The starting design is an antibody Fv directed against an S1-like domain-containing protein, and it sits across a patch of strands, loops and a short helical segment. The structures described here are computed, and every effect on binding reflects a prediction model's assessment of the interface rather than a measurement.

Target: MGKVQDHKRSAKSKNQVDTTVQKSARADRFEVSGVVTNCLPNTMFRVQVDQSDVAQMVGRTLLGTLVGKMRLFRIRVMPGDLVKGYVSKYDLEKCKITYRSTQKTLQ

Starting design: VH: QVQLVQSGAEVKKPGASVKVSCKGSGYTFTDDNIHWVRQAPGQRLEWIGEIIPENRITKYNQKFKGRVTLTVDISASTAYMELSSLRSEDTAVYYCARNSIELTLLLPGEIWGQGTLVTVSS VL: DVVMTQSPLSLPVTPGEPASISCRSSQSVDLNPSLTFLNWYLQKPGQSPQLLIYGASRRFSGVPDRFSGSGSGTDFTLKISRVEAEDVGVYYCMQNLAYPLTFGQGTKVEIK

Here is the predicted structure of the unmutated complex.
């Protein structure tokens, strides 16, 4: 089943903005930020990248999944949400979403 | 045939602004990013910034922060670069270039505009 | 900013002879061992730049096979096996791994 679960959420942490920017300490990955464009089956998402230290990632659409902590707290991610995550240097088509912003910035 | 066609040469005074256009044809305008690059006389190529036409995401070279604005008109398949507070050292040929959004390989890409000479003199 | 340094800056050549251009970056432009964000362009007199090589070693469509690129990390080379009159112009390396995107100084290739 597609993955927008409008009623599936942690009551206290839904829409909470984690102001701590996650940084990857590992040399095999790098950070991206972007907007969720689609929810997909199995709690997956299309994420269009709008910021990265790796220039070639900007503008790409990645297949995103939530990291375990976000799944544990039942963070709901919807189209239009701003997200941050990381990408393996060896798998540039996928990202792990680590953070969701509750406030959109239009450009 | 894929093309990028730029607006004509401009002569400006210091302190003015210039807006250069770049019209794409022969492809779906929203498929690729548009980069802007300049070349002052006798100097190397210098990246100014990029814009993603579909959602208007922009990235700028910090050297130009606050003076450059990149925009698009999707219905006209046209990108624009506006540079304000012009100085004599902004005299250069300004290029637009396209790269494929699906490729990690090319920036600036495989197709360039013909260039627009902007001359800033008092 | 990643600084790109080319040598030589001027390269007079005799037609039919090989030419070689070096480009060094101030930091690695490899994302991983298989993926390098180093490109070569030729700007012929009076023309816009044109792409020759991407990914350090991959020839762009339509580029003659006398052009080849090699290198990794911070050291890169463009070779022309037999220079032709139409190869005259300024050659630039460019990195597209990190913002801002940066070009080398250029190497002017001309017939002597």
């Amino acid at each position: 089943m597609g993955k927008v679960q409008d009623h599936k959420r942690s009551a206290k942490s839904k829409n909470q903005v984690d102001t701590t920017v996650q940084k990857s300490a590992r040399a095999d990955r790098f950070e991206v930020s972007g907007v969720v464009t689609n929810c997909l089956p199995n709690t997956m998402f299309r994420v269009q990248v709008d910021q990265s230290d790796v220039a070639q990632m900007v503008g790409r659409t990645l297949l995103g999944t939530l990291v375990g902590k976000m799944r544990l707290f039942r963070i709901r991610v919807m189209p239009g949400d701003l997200v941050k995550g990381y990408v393996s240097k060896y798998d540039l088509e996928k990202c792990k979403i680590t953070y969701r912003s509750t406030q959109k910035t239009l450009q | 045939q894929v093309q990028l066609v730029q607006s004509g040469a401009e002569v400006k005074k210091p302190g003015a602004s210039v807006k250069v256009s770049c019209k794409g044809s022969g492809y779906t305008f929203t498929d690729d990013n548009i980069h802007w690059v300049r070349q002052a006389p006798g100097q190397r190529l210098e990246w100014i910034g990029e814009i993603i036409p579909e959602n208007r995401i922009t990235k700028y070279n910090q050297k130009f922060k606050g003076r450059v604005t990149l925009t698009v008109d999707i219905s006209a398949s046209t990108a624009y670069m506006e540079l304000s507070s012009l100085r004599s050292e902004d005299t250069a040929v300004y290029y637009c270039a396209r790269n494929s959004i699906e490729l990690t390989l090319l920036l600036p890409g495989e197709i360039w505009g013909q260039g627009t000479l902007v001359t800033v003199s008092s | 900013d990643v600084v790109m340094t080319q040598s030589p800056l001027s390269l007079p050549v005799t037609p039919g002879e090989p030419a070689s251009i070096s480009c060094r970056s101030s930091q690695s432009v490899d994302l991983n061992p298989s993926l390098t964000f180093l490109n070569w362009y030729l700007q012929k007199p009076g023309q816009s730049p044109q792409l020759l090589i991407y990914g350090a070693s991959r020839r762009f469509s339509g580029v003659p096979d006398r052009f080849s690129g090699s290198g990794s990390g911070t050291d890169f080379t463009l070779k022309i096996s037999r220079v032709e009159a139409e190869d005259v112009g300024v050659y630039y390396c460019m990195q597209n791994l990190a913002y801002p995107l940066t070009f080398g100084q250029g190497t002017k290739v001309e017939i002597k």

Numbering is sequential along each chain. Binder residues carry the label VH or VL, and all others belong to the target.

CDR-L1 lies against the target's loops, with VL Leu31 nestled among Phe30, Val54, Lys89 and Leu92. CDR-L3 hydrogen-bonds to the helical residues Ala55 and Gln56. CDR-H2 covers the strands around Gln48, Asp50 and Gln51, while CDR-H3 makes steady contact only with Gly59. This design is the first baseline.

## Design 1

VH I101S and L107S place two serines in CDR-H3. VH Ile101 rests on Gly59, whereas VH Leu107 has no consistent partner. The design is predicted to bind far worse, and no reliable pose emerges. The serines may deprive the loop of hydrophobic support, although their effects cannot be separated. Neither is kept.

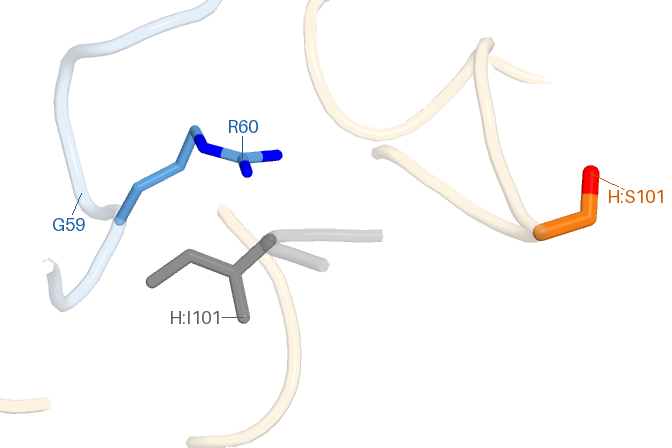
VH I101S overlaid on the baseline pose, with the old side chain in gray, the new one in orange, and target Gly59 and Arg60 in blue. In every panel, a dashed line is a polar contact in that particular model; only those that persist from model to model count as bonds in the text.

## Design 2

VL F37S replaces a ring that lies against Gln56, and VL L97Y alters a residue whose backbone hydrogen-bonds to that of Ala55. The result is a poorer predicted binder, so the baseline stands. VL Ser37 hydrogen-bonds to Gln56 and VL Tyr97 keeps the backbone bond. However, VH Ile52 shifts from Val58 and Gly59 to Asp50, and VH Asn55 loses its bond to Gln48, suggesting a less favorable seating of CDR-H2.

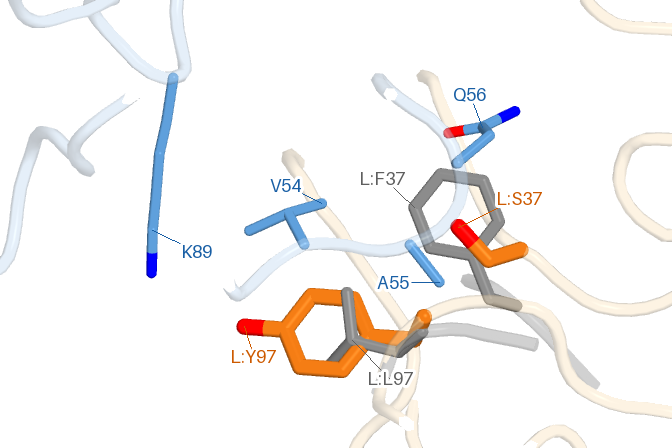
VL L97Y and F37S with target Val54, Ala55, Gln56 and Lys89.

## Design 3

VH L103D and T104L accompany VL P33F and F37H. VH Leu103 grazes Arg60, VH Thr104 has no stable contact, and VL Pro33 and Phe37 lean on Tyr90 and Gln56, respectively. Together the mutations are predicted to impair binding severely and are discarded. The Fv cannot be placed with confidence, so contacts offer no explanation, though losing the proline may loosen CDR-L1.

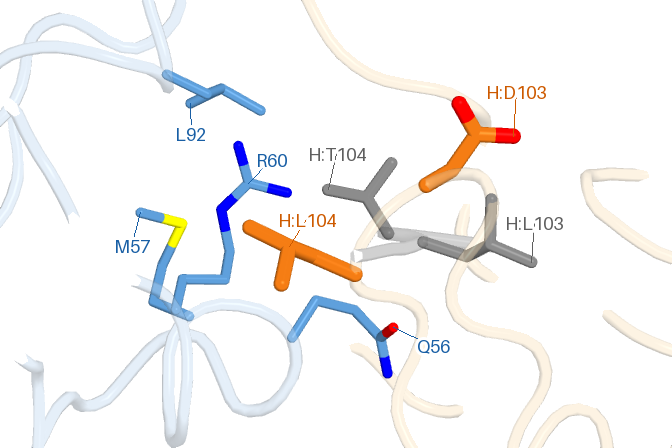
VH T104L and L103D overlaid on the baseline pose, with target Gln56, Met57, Arg60 and Leu92.

## Design 4

VH T104V, at a position without steady contact, joins VL N32Q, A98K and Y99F. VL Asn32 bonds to the Lys89 backbone and touches Tyr90, while VL Ala98 skims Asp53 and Ala55. VL Tyr99 bonds to the Ala55 backbone and lies against Ala55 and Val58.

This much poorer predicted binder has no dependable pose and is dropped. Glutamine moves the amide outward and phenylalanine lacks a hydroxyl, so both bonds to the target's backbone may suffer.

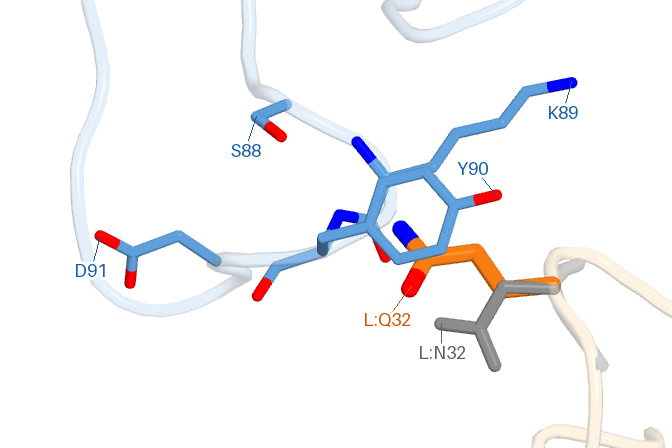
VL N32Q overlaid on the baseline pose, with target Ser88, Lys89, Tyr90 and Asp91.

## Design 5

VH I52L and L105H are combined with VL P33G and F37Y. VH Ile52 covers Val58 and Gly59, VH Leu105 lacks a regular partner, and the VL residues meet Tyr90 and Gln56. The Fv is predicted to bind much more weakly, leaving the baseline unchanged. Its placement is uncertain, but altered branching at VH 52 or a flexible glycine in CDR-L1 could spoil the fit.

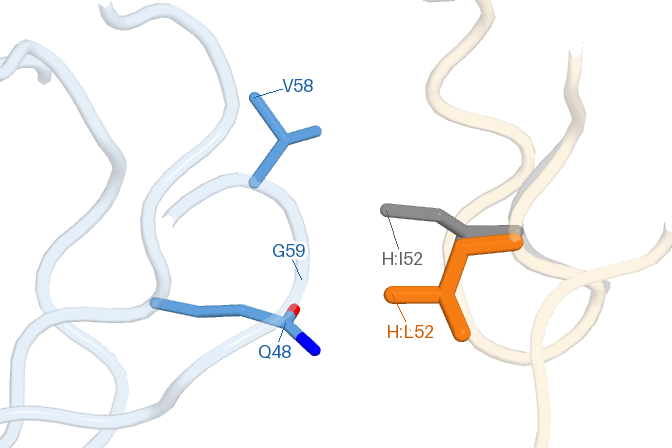
VH I52L overlaid on the baseline pose, with target Gln48, Val58 and Gly59.

## Design 6

VH I57P and I101L change residues touching Asp50 and Gly59. VL L31Q changes the leucine among Phe30, Val54, Lys89 and Leu92, and VL Y99R the tyrosine on Ala55 and Val58. Predicted binding is far worse, and the set is rejected. No trustworthy pose is available, but polar side chains plausibly suit those two largely hydrophobic VL sites poorly.

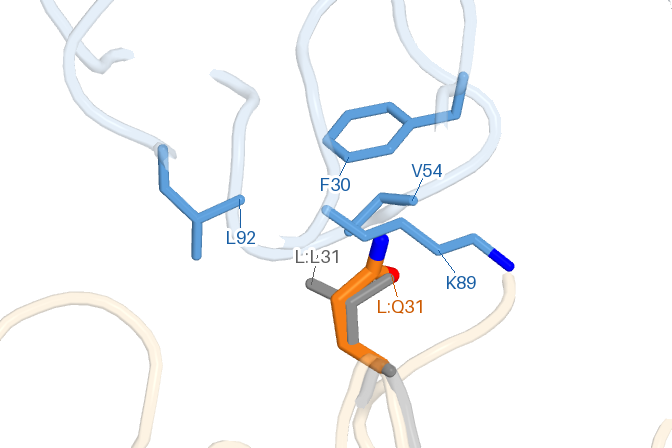
VL L31Q overlaid on the baseline pose, with target Phe30, Val54, Lys89 and Leu92.

## Design 7

VH I101R and T104R put two arginines in CDR-H3, replacing the isoleucine on Gly59 and a threonine with no lasting contact. The design is predicted to bind far more tightly and becomes the baseline. VH Arg104 lies against Arg60, VH Arg101 finds no steady partner, and VH Ile52 leaves Gly59. These contacts hardly explain so large a gain. Loop shape or overall charge may contribute, and neither arginine can be credited alone.

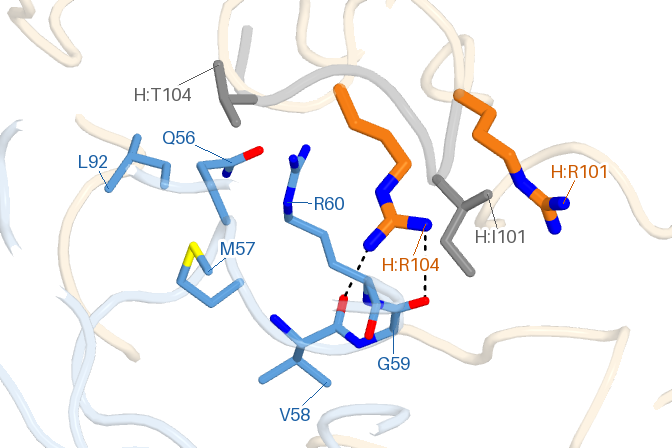
VH T104R and I101R with target Gln56, Met57, Val58, Gly59, Arg60 and Leu92.

## Design 8

VH R104P replaces the arginine beside Arg60. VL N96D alters a residue that touches Gln56 and bonds to it through its own backbone. Predicted binding is essentially unchanged, and the baseline is retained. The VH Pro104 backbone bonds to Arg60 and the VL Asp96 side chain to Gln56, while VH Asn33 and Leu106 gain bonds to Val58 and Gln56. The arginine side chain appears replaceable here.

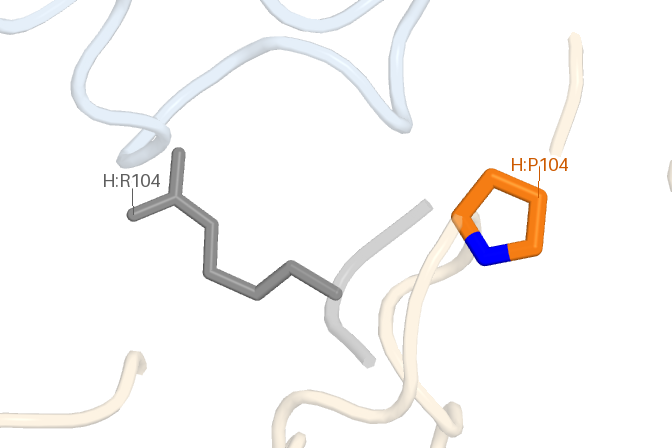
VH R104P, with the baseline binder overlaid on the new pose and no target residue near enough to draw.

## Design 9

VH N33Y comes with VL N96D, L97M and A98V. VH Asn33 only brushes Val58, VL Asn96 and Leu97 bond to Gln56 and Ala55, and VL Ala98 skims Asp53 and Ala55. The combination is predicted to improve binding, and all four mutations enter the baseline.

VH Tyr33 now presses on Val58 and hydrogen-bonds to its backbone. VL Asp96 bonds to Gln56, while VL Met97 and Val98 repeat their predecessors' contacts. The tyrosine, offering both a ring and a longer reach, is the likeliest contributor, though it is not tested alone.

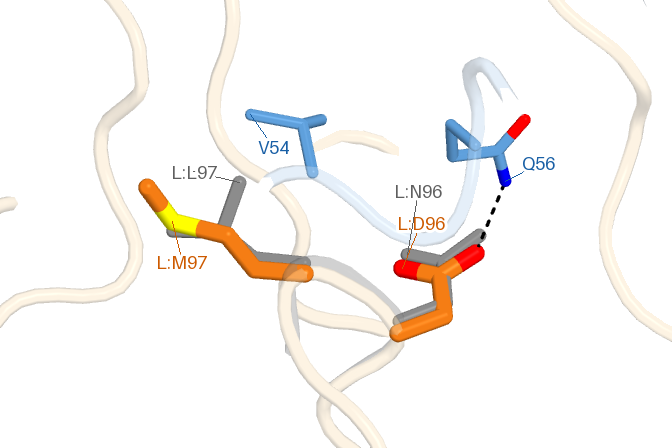
VL L97M and N96D with target Val54 and Gln56.

## Design 10

Two reversions, VH Y33N and VL M97L, accompany VH N55F and R104G. In the baseline, VH Tyr33 and Asn55 bond to Val58 and Gln48, and the backbones of VH Arg104 and VL Met97 bond to Arg60 and Ala55. The design is predicted to bind worse and is set aside. VL Leu97 keeps its bond, but VH Phe55 merely rests on Gln48, and VH Asn33 and Gly104 scarcely reach their partners. The lost VH hydrogen bonds probably share the cost.

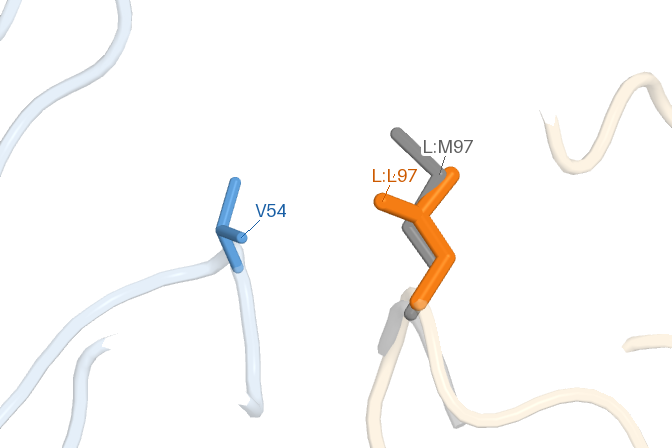
VL M97L with target Val54.

## Design 11

VH R104P, at the backbone link to Arg60, is paired with VL D30T, at a position with no persistent contact. The design is predicted to bind about as well as the baseline, which stays. Proline preserves the Arg60 bond, again suggesting that the backbone matters at VH 104. Elsewhere, VL Pro33 leaves Tyr90, while VL Leu35 and Asp96 settle against Leu92 and Gln56.

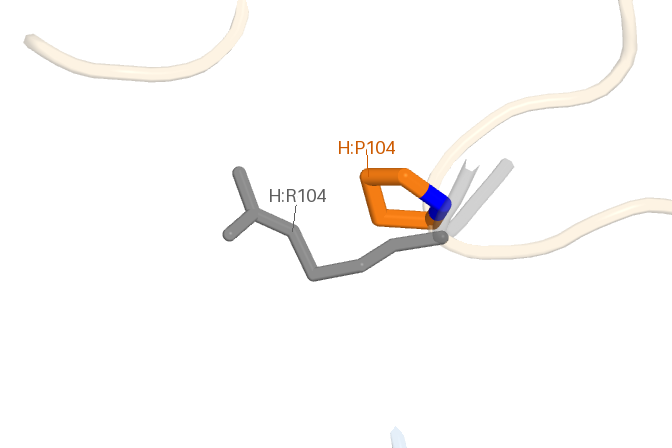
VH R104P, with no target residue close enough to show.

## Design 12

VH Y33N replaces the tyrosine on Val58, and VL M97K the methionine whose backbone pairs with Ala55. The pair is predicted to impair binding and is not adopted. VL Lys97 maintains the backbone bond and VH Leu103 meets Glu93, but VH Asn33 makes only glancing contact with Val58. Loss of the tyrosine is the simplest explanation, although a cost from lysine cannot be excluded.

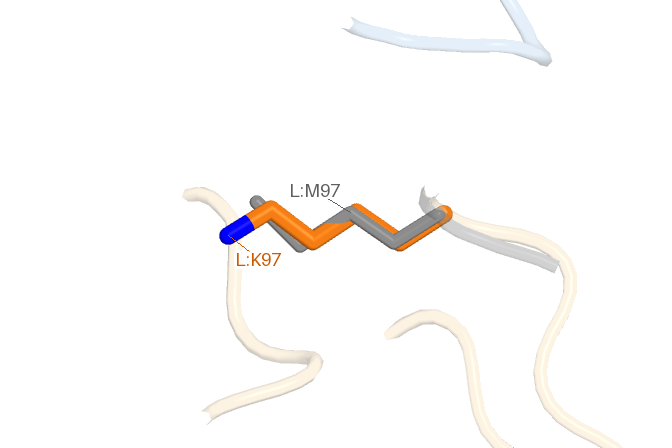
VL M97K, with no target residue within drawing distance.

## Design 13

VH Y33E exchanges the same tyrosine on Val58 for glutamate, and VH L106K replaces a leucine that lightly touches Gln56. Predicted binding stays about level, and the baseline holds. VH Glu33 hardly reaches Val58, but VH Lys106 bonds to the backbones of Ala55 and Val58 and engages Gln56. VH Arg104 also forms a salt bridge with Glu93. These additions may offset the missing tyrosine.

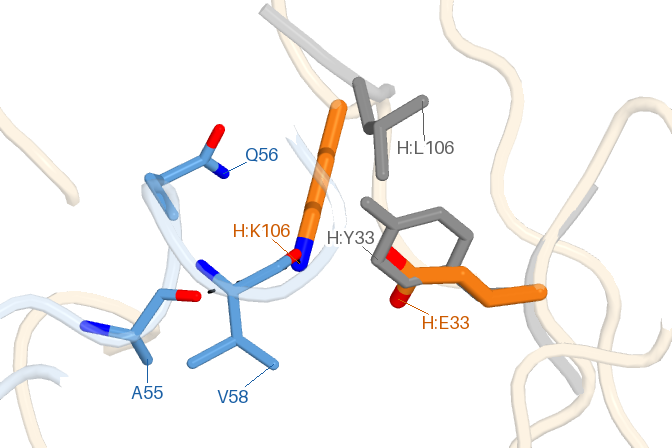
VH L106K and Y33E with target Ala55, Gln56 and Val58, the baseline binder overlaid on the new pose.

## Design 14

VH K59Y changes a lysine that now bonds to the Asp50 backbone and touches Val58. VL Y99V changes the tyrosine spanning Ala55 and Val58. This is a far poorer predicted binder, without a well-defined pose, and neither mutation is retained. Valine cannot supply the tyrosine's side-chain hydrogen bond, and a rigid ring may not reproduce the lysine's.

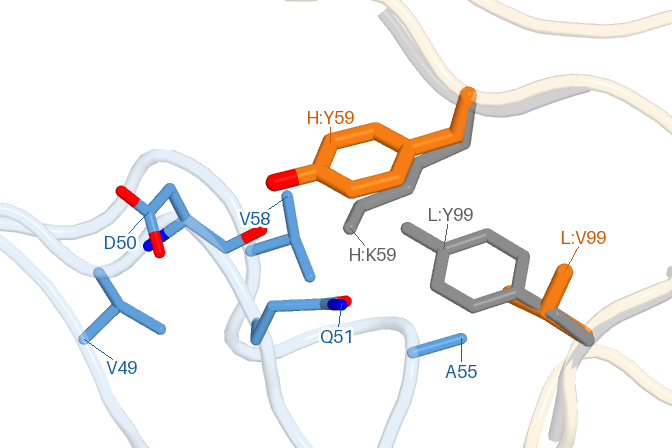
VH K59Y and VL Y99V overlaid on the baseline pose, with target Val49, Asp50, Gln51, Ala55 and Val58.

## Design 15

VH N55T is combined with VL F37L, V98M and Y99I. VH Asn55 bonds to Gln48, VL Phe37 meets Gln56, VL Val98 grazes Asp53 and Ala55, and VL Tyr99 holds Ala55 and Val58. The design is predicted to bind far more weakly and is discarded. Much of the packing survives, but VH Thr55 lacks the Gln48 bond, VL Ile99 lacks both the Ala55 bond and the Val58 contact, and VH Lys59 loses its bond to Asp50. Packing alone appears insufficient.

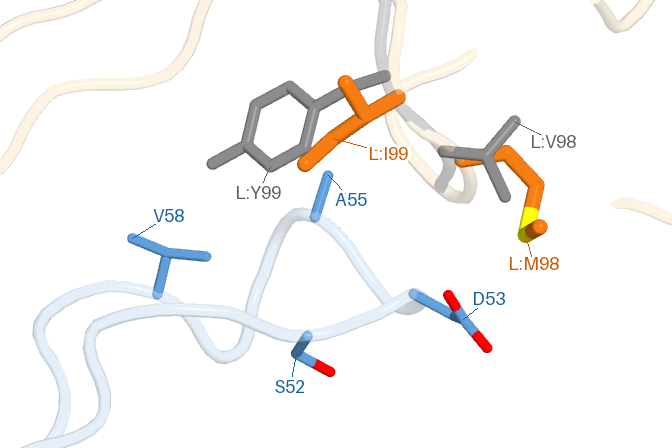
VL Y99I and V98M with target Ser52, Asp53, Ala55 and Val58.

## What the predictions favor

Design 9 is the best overall, with a confidently modelled interface and far better predicted binding than the start. It carries VH N33Y, I101R and T104R, together with VL N96D, L97M and A98V.

Final design: VH: QVQLVQSGAEVKKPGASVKVSCKGSGYTFTDDYIHWVRQAPGQRLEWIGEIIPENRITKYNQKFKGRVTLTVDISASTAYMELSSLRSEDTAVYYCARNSRELRLLLPGEIWGQGTLVTVSS VL: DVVMTQSPLSLPVTPGEPASISCRSSQSVDLNPSLTFLNWYLQKPGQSPQLLIYGASRRFSGVPDRFSGSGSGTDFTLKISRVEAEDVGVYYCMQDMVYPLTFGQGTKVEIK

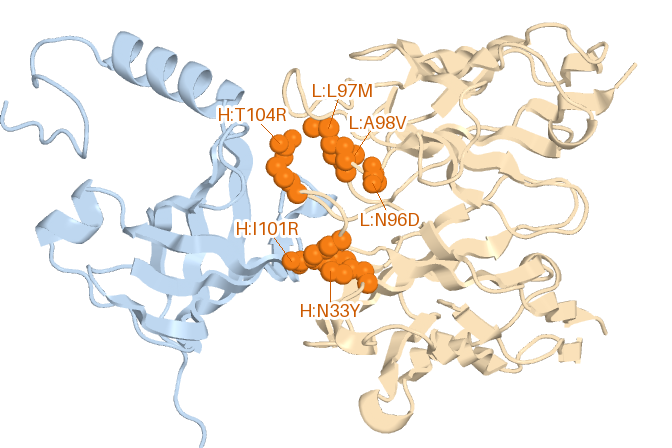
The final complex, with the target in pale blue, the binder in pale orange, and side chains that differ from the start as orange spheres.

The predictions favor side chains that cover Ala55 and Val58 while hydrogen-bonding to their backbones, as VL Tyr99 and VH Tyr33 do. Around them, the modelled interface uses hydrophobic residues at VL 31, VL 37, VH 52 and VH 57. Polar VH Asn55, VH Lys59, VL Asn32 and VL Asp96 serve Gln48, Asp50, Lys89 and Gln56, respectively. In CDR-H3 the arginine pair is favored, though proline is tolerated at VH 104, and VL 97 keeps its backbone bond with varied side chains.

Because the mutations come in groups, the warnings are provisional. The predictions disfavor replacing VL Tyr99 or Phe37, disturbing VL Leu31 through Pro33, giving up the CDR-H2 hydrogen bonds, or removing VH Tyr33 without supplying another partner for the Val58 backbone.